# Substitutions in a minibinder against shikimate kinase

The target is shikimate kinase from Hydrogenibacillus.

Target sequence: MFLVGFMGAGKTTVGPLVAARLGRRWVDMDALLEARFGRPIAAFFQTEGEAAFRREEKALLFRLTDERAPLVVSTGGGVVVDPENRARMRAAGTVVFLYAPLSAVRERVGADPARPLLAGGEAAMRALFRRRFALYRAAAHCAISTARFSPEAAAARIAAYVRHREDGHAGMPDGTQS

Starting binder sequence: MNDLLNQWLEGAEKVSDKELDKVLDDFQEMAEAMPDDDVKKYKKKIRKIFKILFKRFGKKHPELLEEYKKAEKEILNR

Every structure and binding outcome described here is computed rather than measured.

## 1. A33G

In prediction, the A33G variant looks like a far worse binder than the starting design. Ala33, in binder helix 2, rests against target Phe129, Arg130 and Phe133, whereas the glycine variant cannot be placed reliably. Removing the methyl group probably costs both nonpolar contact and helix stability.

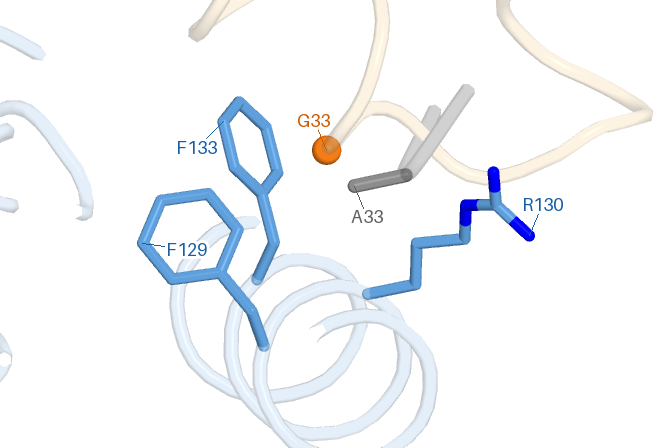
A33G beside target Phe129, Arg130 and Phe133, with the old side chain gray, the new one orange and target residues blue. Only one of the repeated predictions is pictured each time, with dashes for its possible hydrogen bonds; the text goes by what most predictions agree on, which may be fewer bonds.

## 2. K41V

Variant K41V is predicted to preserve affinity. Neither lysine nor valine at this position in binder helix 3 makes lasting contact with the target. Binder Pro35 gains contact with target Ala134 without evident benefit, and the substitution is not kept.

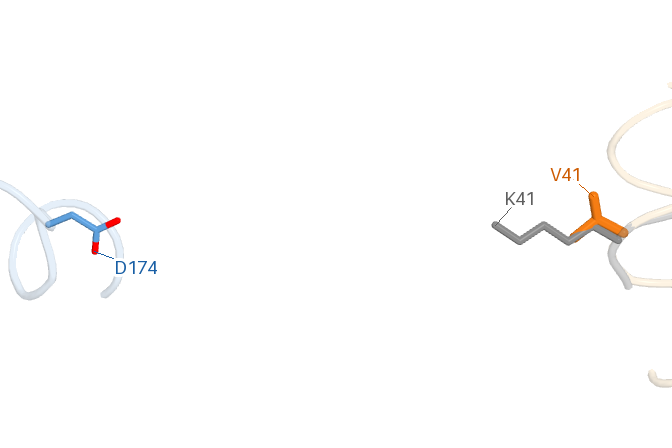
K41V shown with target Asp174.

## 3. D26V

The D26V variant is expected to bind far less avidly than the running best. Asp26, in binder helix 2, touches target Pro101 and hydrogen-bonds to Ser103; with valine, no dependable arrangement of the complex emerges. A nonpolar, β-branched side chain may suit neither this partly polar site nor the helix.

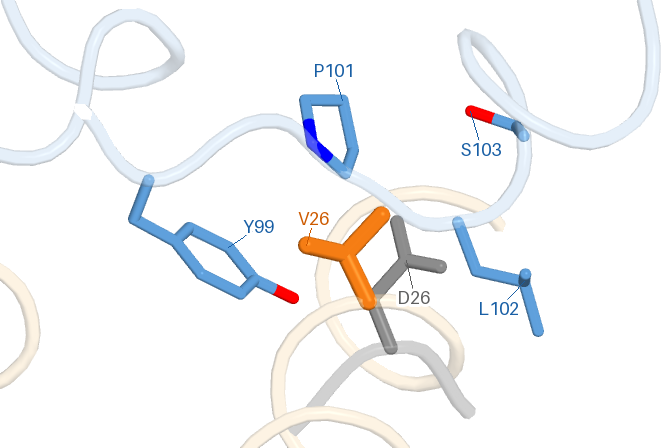
D26V with target Tyr99, Pro101, Leu102 and Ser103.

## 4. W8Y

The modeled complex suggests that W8Y tightens binding. In binder helix 1, Trp8 lies against target Tyr99, while Tyr8 contacts target Ser145 and Arg148 and hydrogen-bonds to the serine. Binder Glu29 also trades packing against target Leu102 for hydrogen bonds to the Leu102 and Ser103 backbone and the Ser103 side chain.

These gains apparently outweigh the lost contact between binder Leu4 and target Phe133 and the lost bond between binder Asp26 and target Ser103. This candidate becomes the running best.

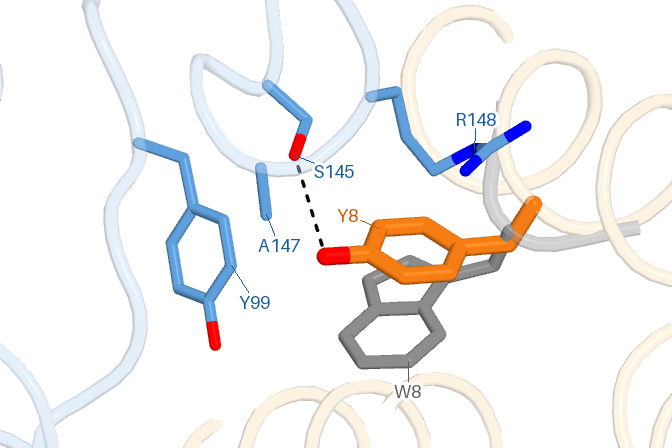
W8Y with target Tyr99, Ser145, Ala147 and Arg148.

## 5. D3V

For D3V, the prediction is impaired binding. Asp3, in binder helix 1, hydrogen-bonds to the backbone of target Ala143, which a valine side chain cannot do. Val3 instead meets target Cys142, and the binder shifts: its Tyr8 switches its hydrogen bond from target Ser145 to Tyr99, and its Gln7 loses the bond to target Ala143. The aspartate may help hold the helix in register.

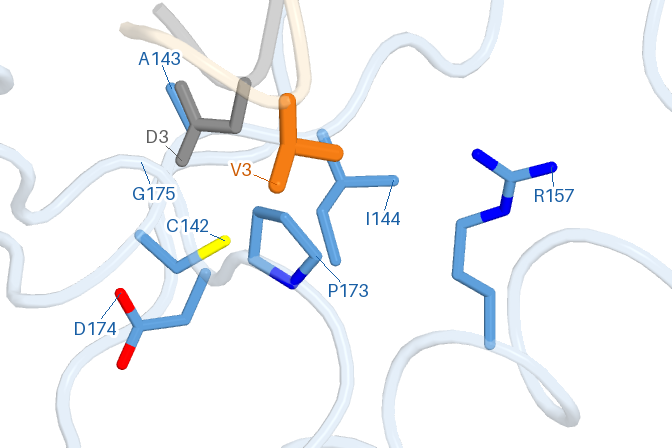
D3V with target residues including Cys142, Ala143 and Ile144.

## 6. D25K

As modeled, the D25K variant looks like a better binder than the running best. Asp25, in binder helix 2, has no persistent target contact, and Lys25 only grazes target Ser103, so the contacts do not explain the gain. The substitution is carried forward alongside W8Y.

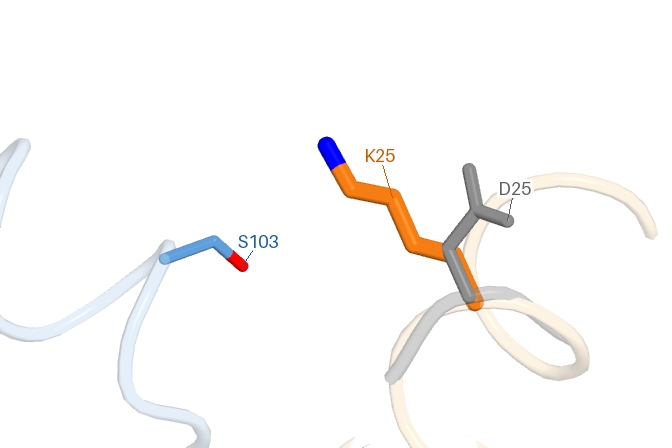
D25K shown with target Ser103.

## 7. Y8F

Variant Y8F is predicted to lower affinity. In the running best, binder Tyr8 contacts target Tyr99, Ser145 and Arg148 and hydrogen-bonds to Ser145. Phe8 sustains none of these interactions. Since only the hydroxyl is removed, its hydrogen bond probably holds the ring against the target.

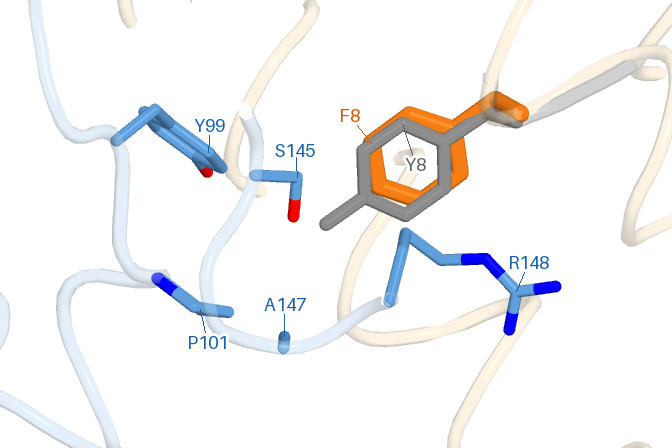
Y8F with target residues including Tyr99, Ser145 and Arg148.

## 8. E29P

The E29P variant is expected to bind much less avidly than the running best. Glu29, in binder helix 2, hydrogen-bonds to the backbone of target Leu102 and Ser103 and to the Ser103 side chain. Proline merely touches Leu102, and the backbone bond from binder Met30 to target Tyr99 also disappears. Besides lacking a polar side chain, proline probably distorts the helix.

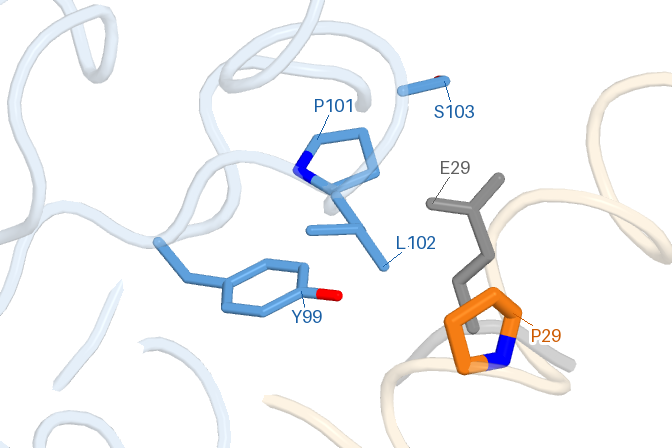
E29P with target Tyr99, Pro101, Leu102 and Ser103.

## 9. E29Q

The modeled complex suggests that E29Q leaves binding essentially unchanged. Binder Gln29 keeps the glutamate's hydrogen bonds to target Leu102 and Ser103, though not its packing against Pro101 and Ser103. Hydrogen bonding therefore seems to matter more here than negative charge. The running best retains Glu29.

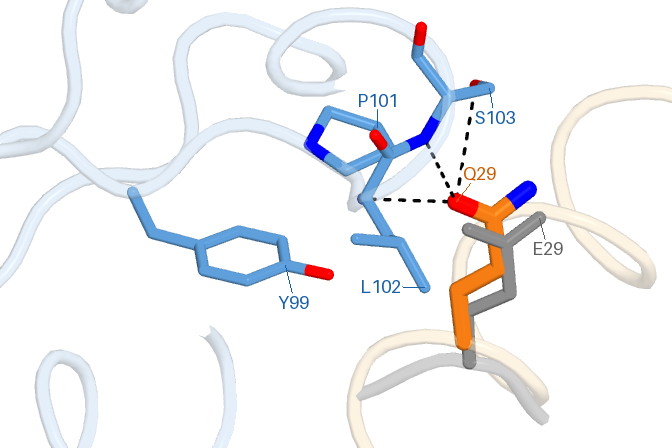
E29Q with target Tyr99, Pro101, Leu102 and Ser103.

## 10. Y42E

The computed outcome for Y42E is impaired binding. Neither residue at this position in binder helix 3 steadily engages the target, yet binder Gln7 loses its backbone bond to target Arg148, and binder Glu29 its packing against target Ser103. Direct contacts offer no explanation; a disturbance of the binder's own fold is one possibility.

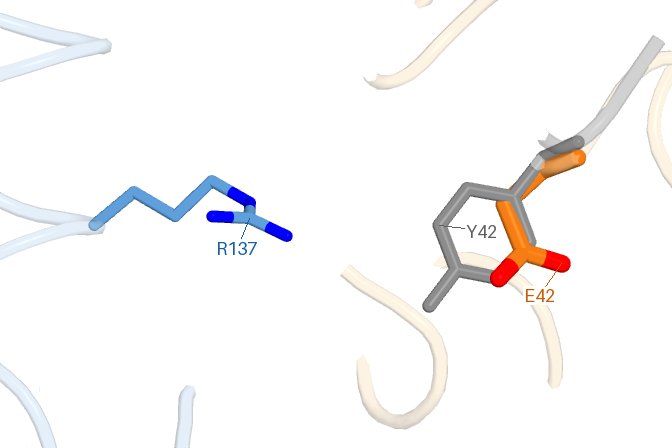
Y42E shown with target Arg137.

## 11. Q7S

In prediction, the Q7S variant looks like a worse binder than the running best. Gln7, in binder helix 1, hydrogen-bonds to the backbone of Ala143 and Ser145 in a target strand. Serine keeps the contacts with target Arg148 and Phe149 but loses the strand bonds, presumably because it is too short. Binder Asp3 also lets go of target Ala143.

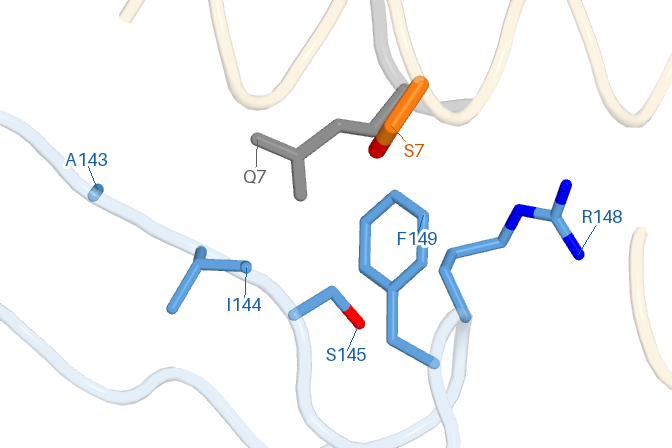
Q7S with target Ala143, Ile144, Ser145, Arg148 and Phe149.

## 12. D26E

Variant D26E is computed to preserve affinity. Binder Glu26 still touches target Pro101 and adds a salt bridge to Arg148, while binder Gln7 loses its backbone bond to that arginine. The changes may offset each other, and Asp26 stays.

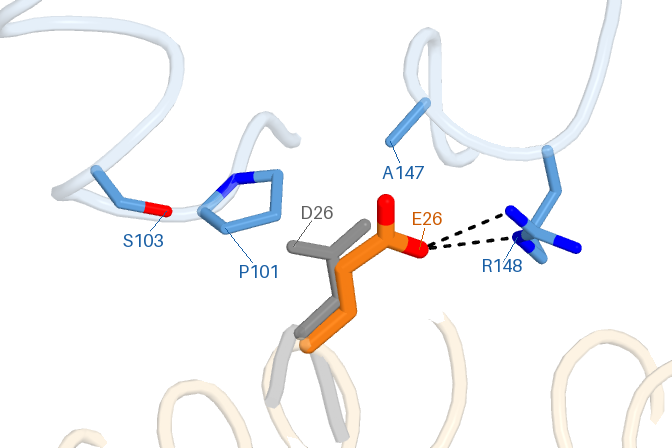
D26E with target Pro101, Ser103, Ala147 and Arg148.

## 13. D3A

The D3A variant is expected to bind less avidly than the running best. Binder Ala3 only brushes target Ala143 and lacks the aspartate's hydrogen bond to its backbone. Alanine and valine differ in size but both fare worse, which points to the missing bond as a common cause.

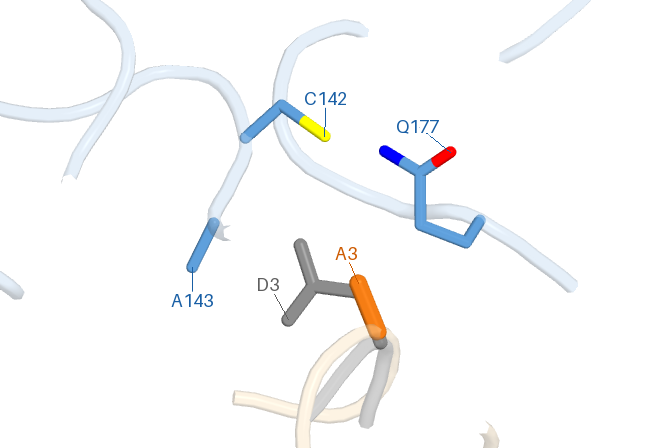
D3A with target Cys142, Ala143 and Gln177.

## 14. E32D

The modeled complex suggests that E32D makes no appreciable difference to binding. In binder helix 2, Asp32 keeps the backbone hydrogen bond to target Arg130 and adds salt bridges with target Arg126 and Arg130. Such pairs may yield little when they compete with water. The substitution is not adopted.

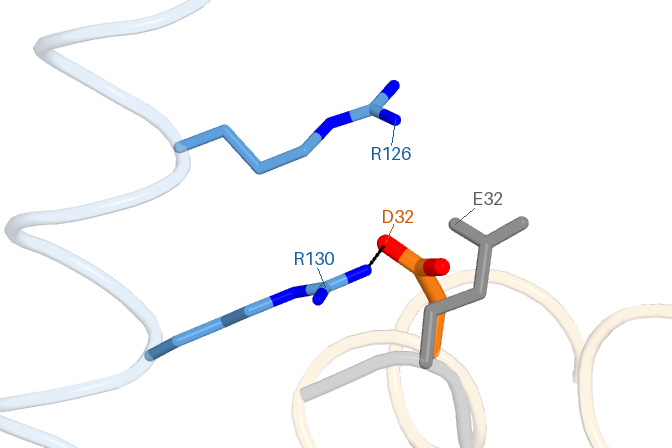
E32D with target Arg126 and Arg130.

## 15. P35E

For P35E, the prediction is essentially unaltered binding. Pro35, in a binder loop, lies against target Phe133 and Ala134. Glutamate keeps only the Ala134 contact, and binder Asp38 loses its packing against target Arg137. These contacts appear dispensable, but the running best keeps its proline.

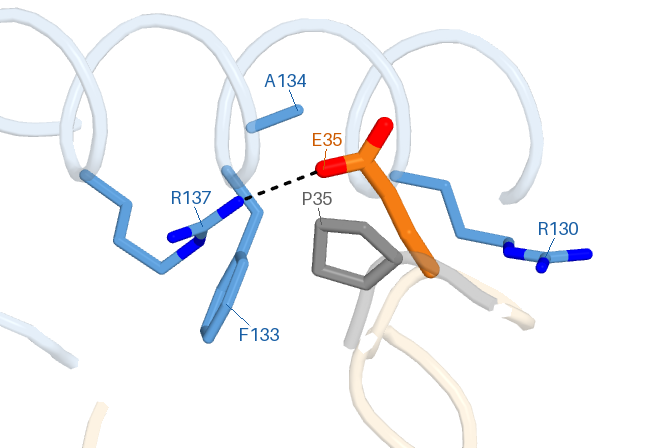
P35E with target Arg130, Phe133, Ala134 and Arg137.

## 16. E29R

As modeled, the E29R variant looks like a worse binder than the running best. Binder Arg29 touches target Leu102 and Arg126 but forfeits the glutamate's hydrogen bonds and brings a positive charge close to Arg126. Binder Tyr8 also loses its hold on target Ser145 and Arg148. Lost bonds and repulsion probably outweigh gains elsewhere, such as the restored bond from binder Asp26 to target Ser103.

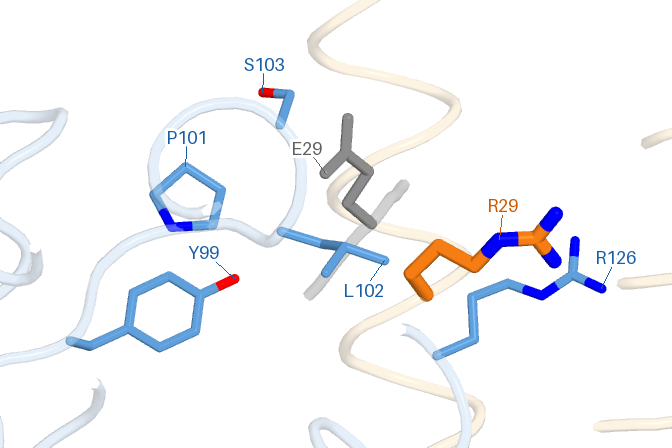
E29R with target residues including Leu102, Ser103 and Arg126.

## 17. M30Q

Variant M30Q is predicted to lower affinity sharply. Met30, in binder helix 2, rests against target Tyr99 and Phe133. Glutamine keeps the packing and backbone bond with Tyr99 but loses Phe133, and binder Tyr8 parts from target Ser145. The side chains are similar in length, so the likely problem is a polar amide on an aromatic surface.

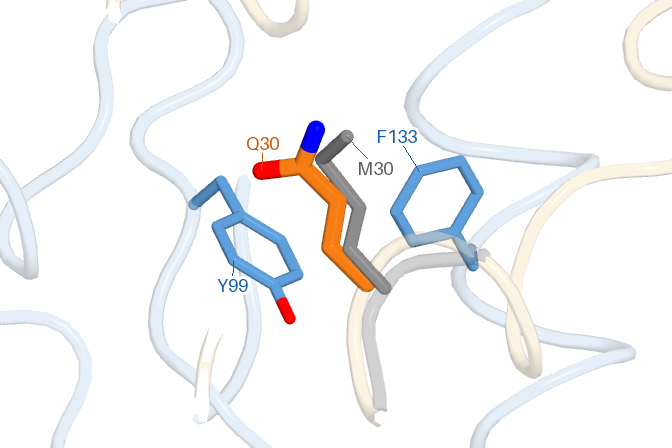
M30Q with target Tyr99 and Phe133.

## The resulting design and the target's preferences

The best design overall carries W8Y/D25K. It is predicted to bind far better than the starting design, and its interface is modeled with confidence.

Final binder sequence: MNDLLNQYLEGAEKVSDKELDKVLKDFQEMAEAMPDDDVKKYKKKIRKIFKILFKRFGKKHPELLEEYKKAEKEILNR

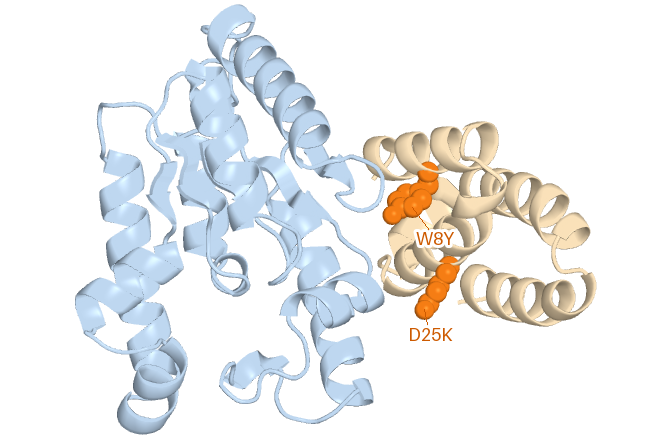
The final complex, with the target pale blue, the binder pale orange and the W8Y/D25K side chains as orange spheres.

In binder helix 1, the predictions favor side chains that hydrogen-bond to the target strand from Ala143 to Ser145: aspartate at position 3, the long amide of glutamine at 7, and tyrosine with its hydroxyl at 8. In helix 2, they favor an acidic residue over valine at 26, and glutamate or glutamine at 29 to bond with target Leu102 and Ser103. The binder's nonpolar Met30 and Ala33 suit the aromatic surface of target Tyr99, Phe129 and Phe133. Lysine is preferred to aspartate at binder position 25, for reasons that remain unclear.

Binder positions 32, 35 and 41 tolerate the substitutions tried, and extra salt bridges bring no net predicted gain. The predictions disfavor removing the hydrogen-bonding groups of helix 1 and placing arginine at 29 or glutamate at 42. They weigh most heavily against valine at 26, proline at 29, glutamine at 30 and glycine at 33.